# Reading a minibinder interface, mutant by mutant

The target was a capsular polysaccharide assembling protein CapF C-terminal domain-containing protein from Pseudomonadota.

Target sequence: MFEFDLMTKAKNWDVPYYIEPLVRHSDERGALFEAMRFTSQNIPTGGQVYVYTVEPGVRRGDHYHAKKMEWFSCVSGTVRLLMKTPQRDLVDEVLDSDAPKMVYAGPGTSHAVVNETGITAVVVAYASKEFDPSNPDTILEPAD

Starting minibinder: EKKSLSRIPLASKNIRIFAPILEEDGKPRLVVLVWKAKDGKTTDDDLDDAFDILKDFLKDRGLDIDDFEF

Folding the sequences together gives this model.
Amino acid sequence: MFEFDLMTKAKNWDVPYYIEPLVRHSDERGALFEAMRFTSQNIPTGGQVYVYTVEPGVRRGDHYHAKKMEWFSCVSGTVRLLMKTPQRDLVDEVLDSDAPKMVYAGPGTSHAVVNETGITAVVVAYASKEFDPSNPDTILEPAD
Amino acid sequence: EKKSLSRIPLASKNIRIFAPILEEDGKPRLVVLVWKAKDGKTTDDDLDDAFDILKDFLKDRGLDIDDFEF
């Protein structure tokens, strides 16, 4: 049991993205996700956690950040993840909350989530810097 | 400094989210709780459900919720 935690590593140096499994615990009452381990995954503190819904048929994102790093996971429902790296490599993954994954999108990696299902999906995200309305650090760029 | 907007922000199809940052041995981690609210529940009842789930998760690991900062 505990040995699988030792194999979880965050590598956010010099990579445009990564996708790793998350640990989920669930019972009849609900689910608990171990979303981020800041120290062992080398994730900078001092950022911002936010939660958003993706309604059926909705596409969110289609942007990258010049400096901000982002981590996100689908914690209810299912979304399709699209990413395009600065090297123009394309990523197309399913983020199913029943087999949850943590996605890291580094600076320059455009990303979008699309809900192609009939039920509302929920995404939890962490950005390495608080949102600054005078400098949003967000550049529109389709993820496909 | 820890940052969390750990309030319960969503009520879509009675789904509730609580996303606290917990410190364990000085090491922060983001935990996300997801549950369904029962019809007619108040905001206080929803928070009680969230803390009950978190409390049981911590107890299974030999930890007491009262030892954590939020």
């Amino acid at each position: 049991m505990f040995e699988f935690d030792l194999m979880t590593k965050a590598k956010n140096w010099d990579v445009p993205y990564y996708i790793e499994p998350l640990v989920r615990h669930s019972d009849e009452r609900g689910a608990l996700f171990e979303a981020m381990r800041f120290t062992s995954q080398n994730i900078p503190t001092g950022g911002q956690v936010y939660v958003y819904t993706v309604e059926p048929g909705v596409r969110r994102g289609d942007h990258y950040h010049a400096k901000k790093m982002e981590w996100f996971s689908c914690v209810s429902g299912t979304v399709r993840l699209l990413m395009k790296t600065p090297q123009r490599d394309l990523v197309d993954e399913v983020l199913d909350s029943d087999a949850p994954k943590m996605v890291y999108a580094g600076p320059g990696t455009s990303h979008a989530v699309v809900n192609e299902t009939g039920i509302t999906a929920v995404v939890v995200a962490y950005a390495s810097k608080e949102f600054d309305p005078s400098n949003p650090d967000t550049i529109l760029e389709p993820a496909d | 400094e820890k940052k969390s907007l750990s309030r319960i922000p969503l009520a879509s199809k009675n789904i509730r989210i609580f996303a606290p940052i917990l410190e364990e041995d000085g090491k922060p981690r983001l935990v996300v709780l997801v549950w369904k609210a029962k019809d007619g529940k108040t905001t206080d009842d929803d928070l009680d459900d969230a803390f009950d789930i978190l409390k049981d998760f911590l107890k299974d690991r030999g930890l007491d919720i009262d030892d954590f900062e939020f």

All structures and outcomes here were computed by prediction, not measured in an assay.

## 1. I53D/L54V

With I53D/L54V, the binder was predicted to grip the target far worse than the starting design, which remained the running best. In the binder's helix, I53 had packed against target R29, while L54 grazed target L32. The mutant could not be placed reliably, but adding a charge and shortening a leucine plausibly weakened this nonpolar face.

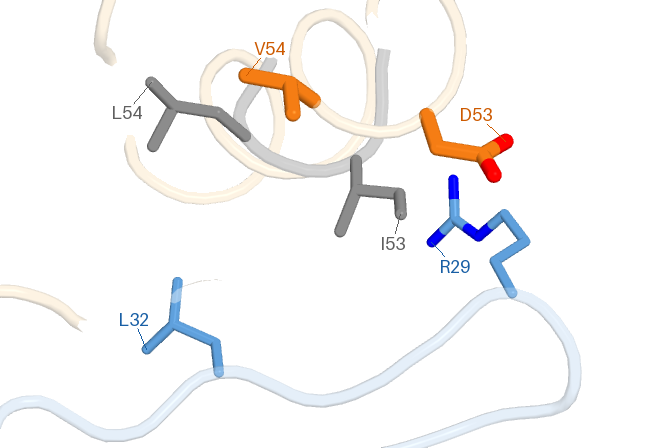
I53D/L54V near target R29 and L32, with old side chains gray, new ones orange and target residues blue. Here and below, any dashes link polar atoms that lie close in one sampled model; the description keeps to bonds found in a majority of the models.

## 2. L30M/L54V

Binding-wise, L30M/L54V was predicted to be severely impaired. L30, in the binder's fourth strand, had made backbone hydrogen bonds with target A35 and M36 and packed against both, plus F38 and V49. No credible complex emerged. Unbranched methionine may have fitted poorly, although L54V, common to both mutants so far, was also suspect.

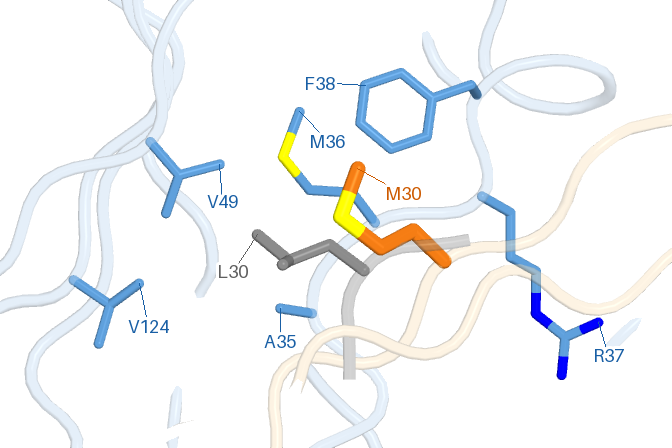
L30M, overlaid on the earlier pose, with target A35, M36, F38 and V49.

## 3. I17W/R61W

In the I17W/R61W mutant, predicted recognition of the target was much poorer. Binder I17, in the second strand, had rested on target V51 and V122, while helical R61 hydrogen-bonded to target H25 and formed a salt bridge with E34. The new arrangement was uncertain, but tryptophan could have crowded the first site and lacked the charge for the second.

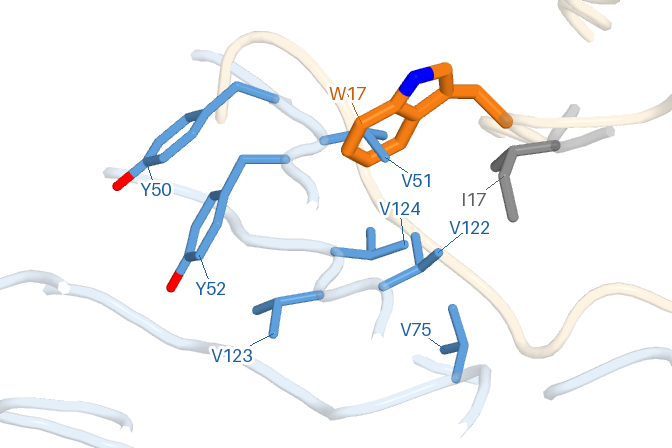
I17W, overlaid on the earlier pose, near target V51 and V122.

## 4. L10Y/R29L

Once L10Y/R29L was introduced, the target was predicted to find the binder a tighter partner, and this became the running best. In the first strand, Y10 kept leucine's contact with target T53 and traded V122 for V51. Binder R29 had paired with target E34 but sat beside the like-charged R37. Leucine gave up the salt bridge and still packed on target R37, which gained a salt bridge to binder E24. Relieved repulsion may have helped, though neither mutation was tested alone.

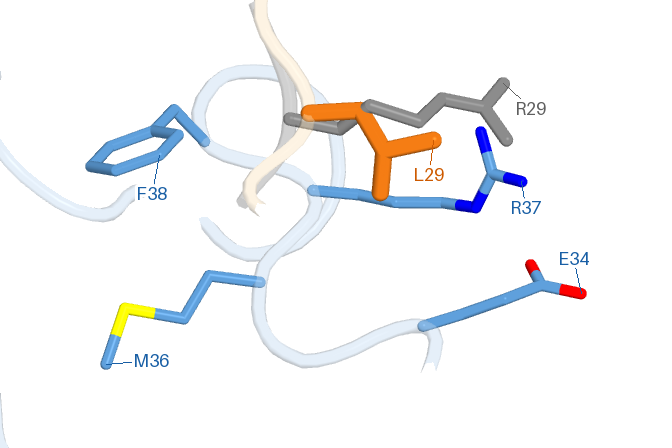
R29L beside target E34, M36, R37 and F38.

## 5. P28E/L30P

Adding P28E/L30P to the running best brought a large predicted loss of binding, with no dependable pose. Binder P28 had packed on target F38 and shared a backbone hydrogen bond with it. Proline lacks an amide hydrogen, so at position 30 it probably disrupted pairing with target A35 and M36.

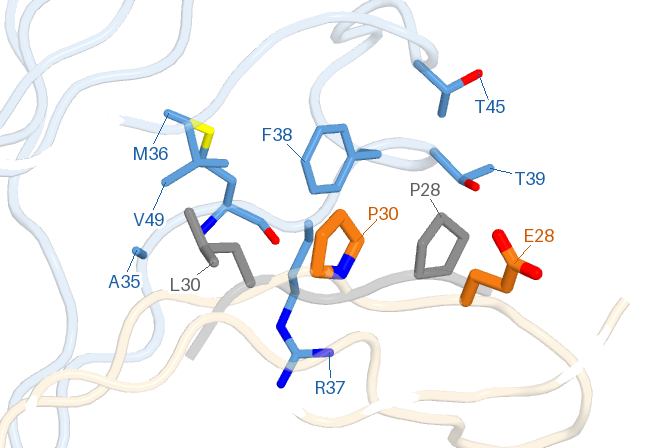
P28E/L30P, overlaid on the earlier pose, along target A35 to T39.

## 6. I8L/L33Y

With I8L/L33Y, the binder's predicted grip was far worse. Binder I8 lay in a loop without steady target contact, whereas L33, in the fourth strand, had packed on target L32. A bulky tyrosine may have suited that spot less well, but the model gave no trustworthy complex to inspect.

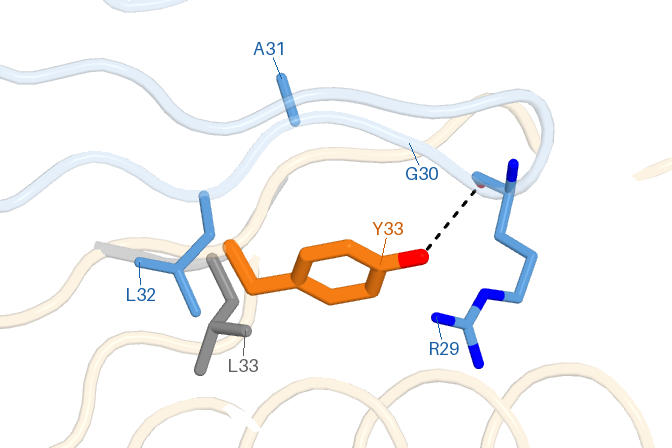
L33Y near target R29, G30, A31 and L32.

## 7. L30Y/D56A

Predicted binding of L30Y/D56A was badly impaired, and its position on the target was unresolved. Alanine removed the helical carboxylate that had paired with target R29, while tyrosine put a polar-tipped ring where leucine had fitted among target A35, M36, F38 and V49. Either could have been costly.

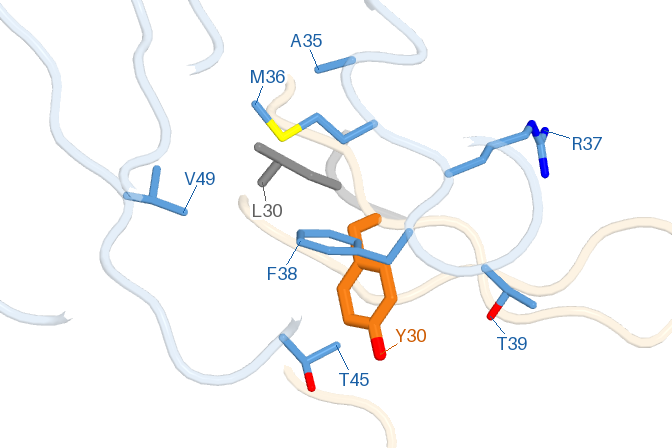
L30Y, overlaid on the earlier pose, among target A35, M36, F38 and V49.

## 8. E24Q/L33K

In E24Q/L33K, modelled recognition was far poorer, again without a convincing complex. Glutamine neutralized the third-strand residue that had formed a salt bridge with target R37. Lysine brought a charge next to target L32, where a nonpolar neighbor was presumably preferable.

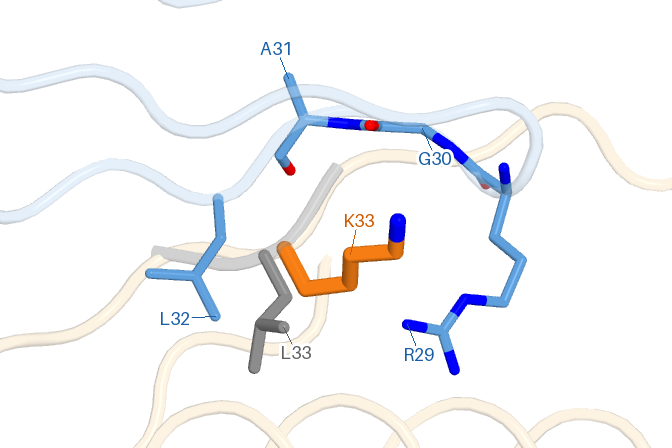
L33K near target R29, G30, A31 and L32.

## 9. K27E/I53V

Given K27E/I53V, the binder became a tighter predicted partner and the new running best. K27, at the start of the fourth strand, had merely packed on target T39. Glutamate added a salt bridge to target R37 and hydrogen bonds to the T39 and S40 backbone and the S40 side chain.

The smaller V53 kept target R29 and L32 but left G30, while binder D49 and L54 settled against target R29 and L32, respectively. The new polar network seemed the likelier benefit, though the mutations were not separated.

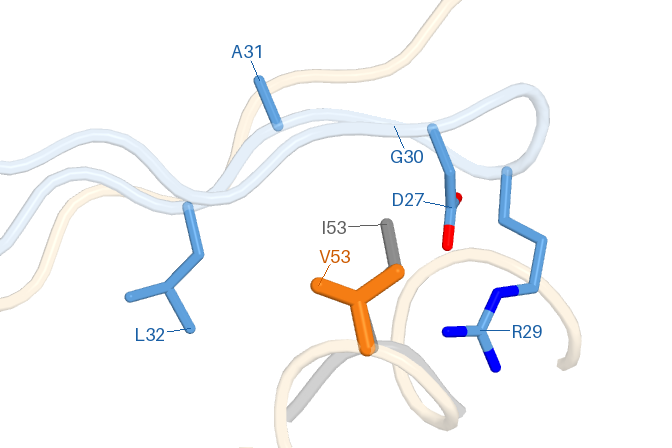
I53V beside target R29, G30 and L32.

## 10. P9I/L30Y

Taking on P9I/L30Y cost the binder much of its predicted binding and left no reliable pose. Binder P9, in the first strand, had made no steady contact, whereas L30 had engaged target A35, M36 and V49. Tyrosine at position 30 had now accompanied two losses, making it the stronger suspect.

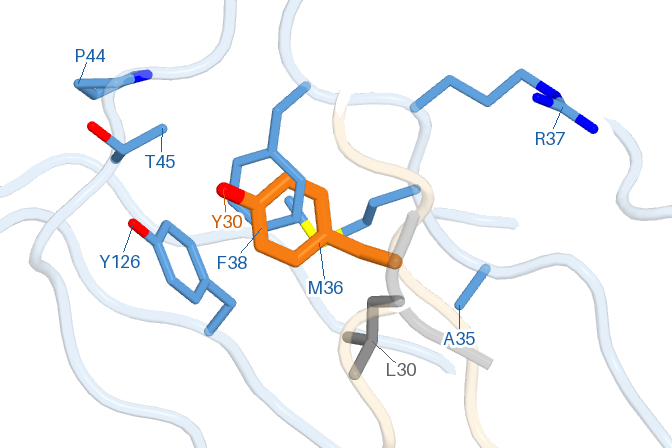
L30Y, overlaid on the earlier pose, near target A35, M36 and F38.

## 11. E24D/L30Y

With E24D/L30Y, the computed grip was far worse. Yet D24 retained the salt bridge to target R37, and Y30 kept leucine's contacts while adding target F38. Elsewhere, binder I17, D49 and L54 lost their packing on target V51, R29 and L32, respectively, though other contacts formed. The ring may have unsettled the wider fit, but local contacts did not explain the loss.

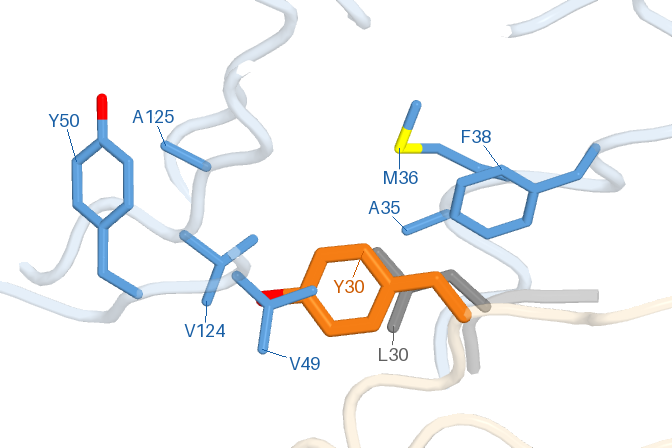
L30Y among target A35, M36, F38 and V49.

## 12. A50V/F57L

Binding-wise, A50V/F57L was predicted to be greatly impaired. In the helix, A50 had brushed target R29, and valine made no steady contact. F57 had spanned target H25, L32 and E34, whereas leucine reached only A31 and L32. The pose shifted, bringing binder D60 near the like-charged target D27. The broad aromatic ring may have helped seat the helix.

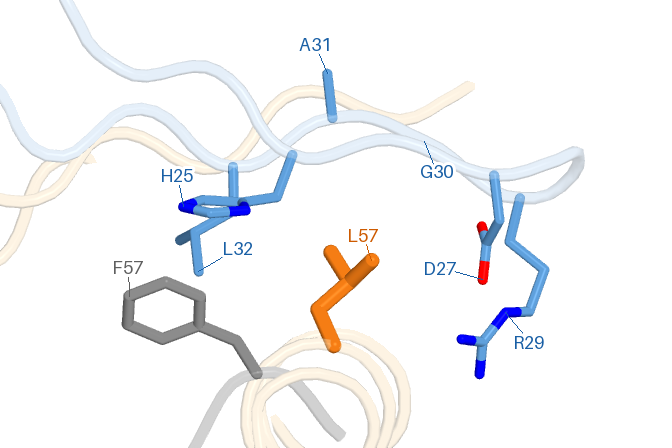
F57L near target H25, D27, A31 and L32, with the old binder overlaid on the new pose.

## 13. P9I/P28R

In P9I/P28R, predicted recognition was better, and both mutations joined the running best. I9 gained packing on target V51, while R28 preserved proline's backbone bond and packing with target F38. Binder G26 and E27 added hydrogen bonds around target F38 and T39, although E24 and E27 lost their salt bridges to target R37. Those bridges thus appeared dispensable. The gain could have come from the new nonpolar contact, a more adaptable backbone, or both.

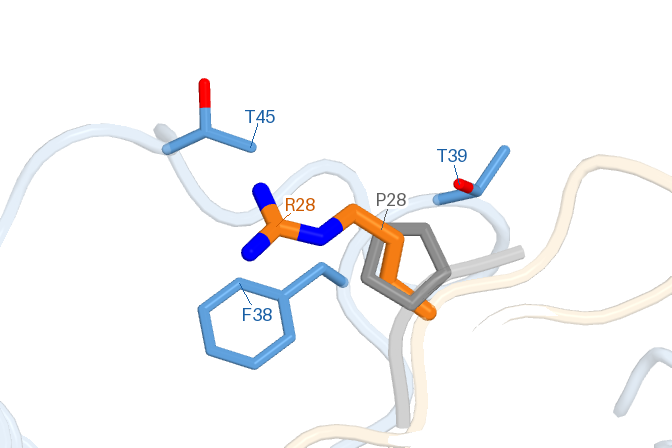
P28R beside target F38, T39 and T45.

## 14. E27G/D52T

Carrying E27G/D52T, the binder was a looser predicted partner. Glycine erased E27's hydrogen bonds to target F38, T39 and S40, and binder G26 lost its bond to target T39. Helical position 52 only skimmed target R29 before and after, so the lost network was the likelier cause, despite a restored salt bridge between binder E24 and target R37.

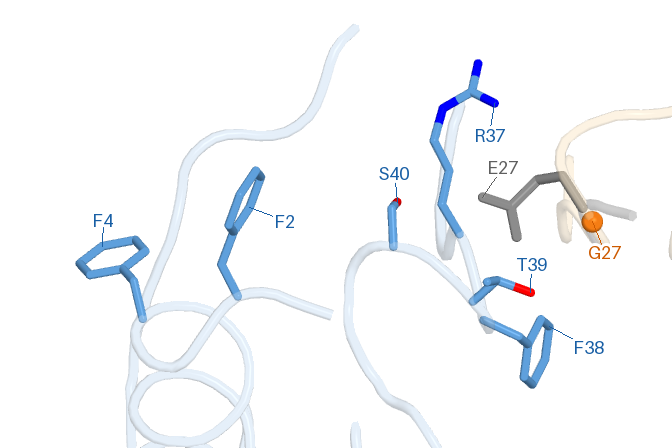
E27G beside target R37, F38, T39 and S40.

## 15. L30A/F57K

Adopting L30A/F57K caused a large predicted loss of binding, and the mutant could not be positioned with confidence. Alanine removed most of the side chain that had packed on target A35, M36 and V49. Lysine replaced the ring lying across target H25, L32 and E34. Two nonpolar anchors were probably weakened together.

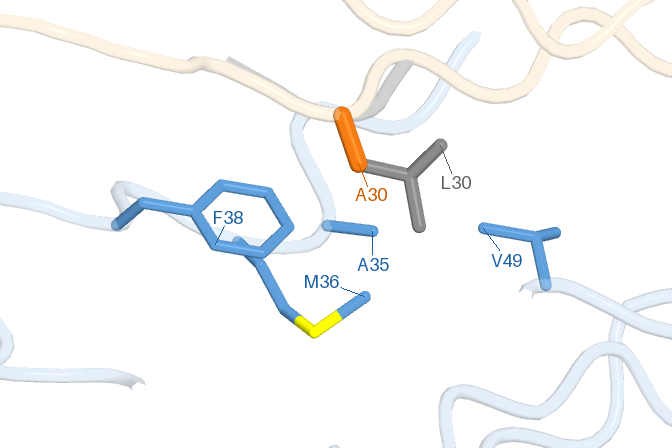
L30A near target A35, M36, F38 and V49.

## 16. L33N/L54A

With L33N/L54A, the binder was predicted to hold the target far less well. Position 33 only grazed target A31 and L32 with either side chain, but alanine largely gave up L54's packing on target L32. The pose moved, and binder A11 and I15 left target V122. Both leucines may also have supported the binder's own fold.

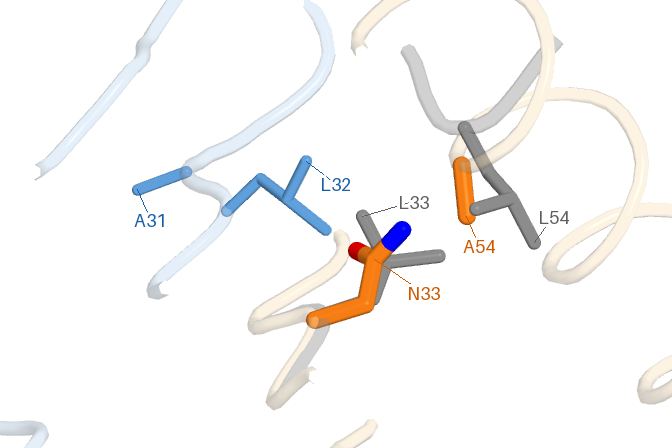
L33N/L54A beside target A31 and L32.

## 17. W35Y/A50E

Predicted binding of W35Y/A50E was heavily impaired. Tyrosine, like tryptophan, scarcely met target R29 and G30 from the fourth strand, and E50 formed no steady contact, even with target R29 nearby. Binder A11 and I15 lost target V122, and I21 lost target F38, while Y10 and L30 picked up those partners. The contacts offered no clear explanation.

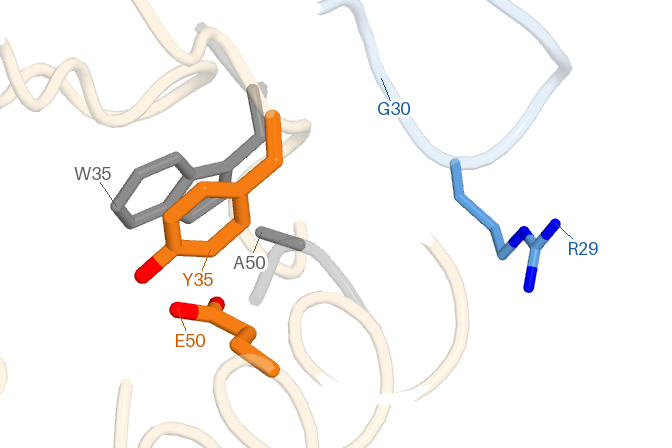
W35Y/A50E near target R29 and G30.

## 18. V32I/V53W

In V32I/V53W, predicted recognition was much poorer. Binder I32 kept valine's backbone bond to target F33 and its packing on F33, V75 and V124, and added A35. W53 spread from target R29 across G30, A31 and L32. However, binder I21, L29 and D49 lost packing on target F38, E34 and R29, respectively. The extra bulk may have disturbed an already close fit.

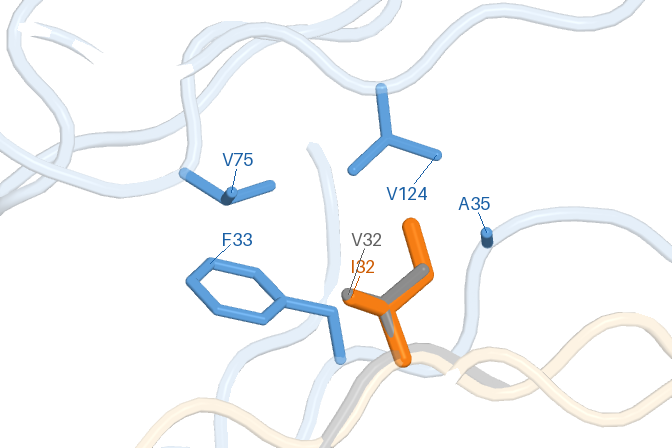
V32I among target F33, A35, V75 and V124.

## What the predictions favored

The best design overall was mutant 13, carrying P9I/L10Y/K27E/P28R/R29L/I53V. Its modelled interface was confident, and its predicted binding was far better than the start's.

Final minibinder: EKKSLSRIIYASKNIRIFAPILEEDGERLLVVLVWKAKDGKTTDDDLDDAFDVLKDFLKDRGLDIDDFEF

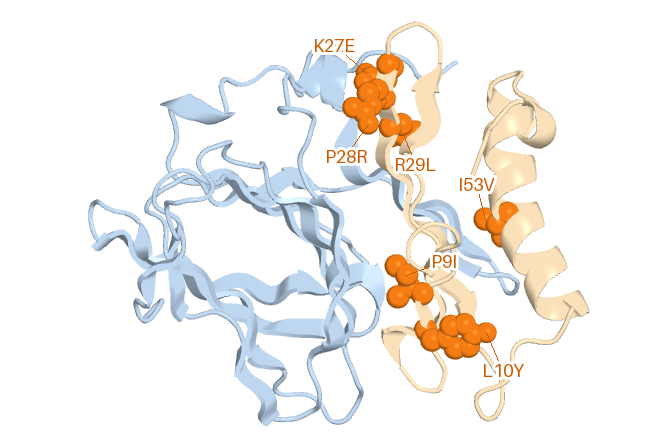
The final complex, with the target pale blue, the binder pale orange and side chains changed from the start as orange spheres.

Because mutations came in pairs, individual preferences remained inferences. The predictions favored a strand whose residues 28, 30, 32 and 34 paired backbone to backbone with target A31 through F38. Its side chains were moderate and nonpolar: leucine at 30 against target A35, M36 and V49, and valines at 32 and 34 against target F33 and V75. Binder I9, A11 and I15 covered target V51 and V122. Glutamate at 27 hydrogen-bonded to target F38 through S40, and neutral leucine at 29 lay beside target R37.

On the helix, the predictions favored a compact V53 against target R29, leucine at 54 against target L32, and an aromatic F57 across target H25, L32 and E34. Binder D56 and R61 supplied opposite charges for target R29 and E34.

They argued against replacing binder L30, L33, L54 or F57, stripping the side chain from 27, or putting tryptophan or a new charge into the closely packed sites. Additional contacts did not by themselves mean better predicted binding.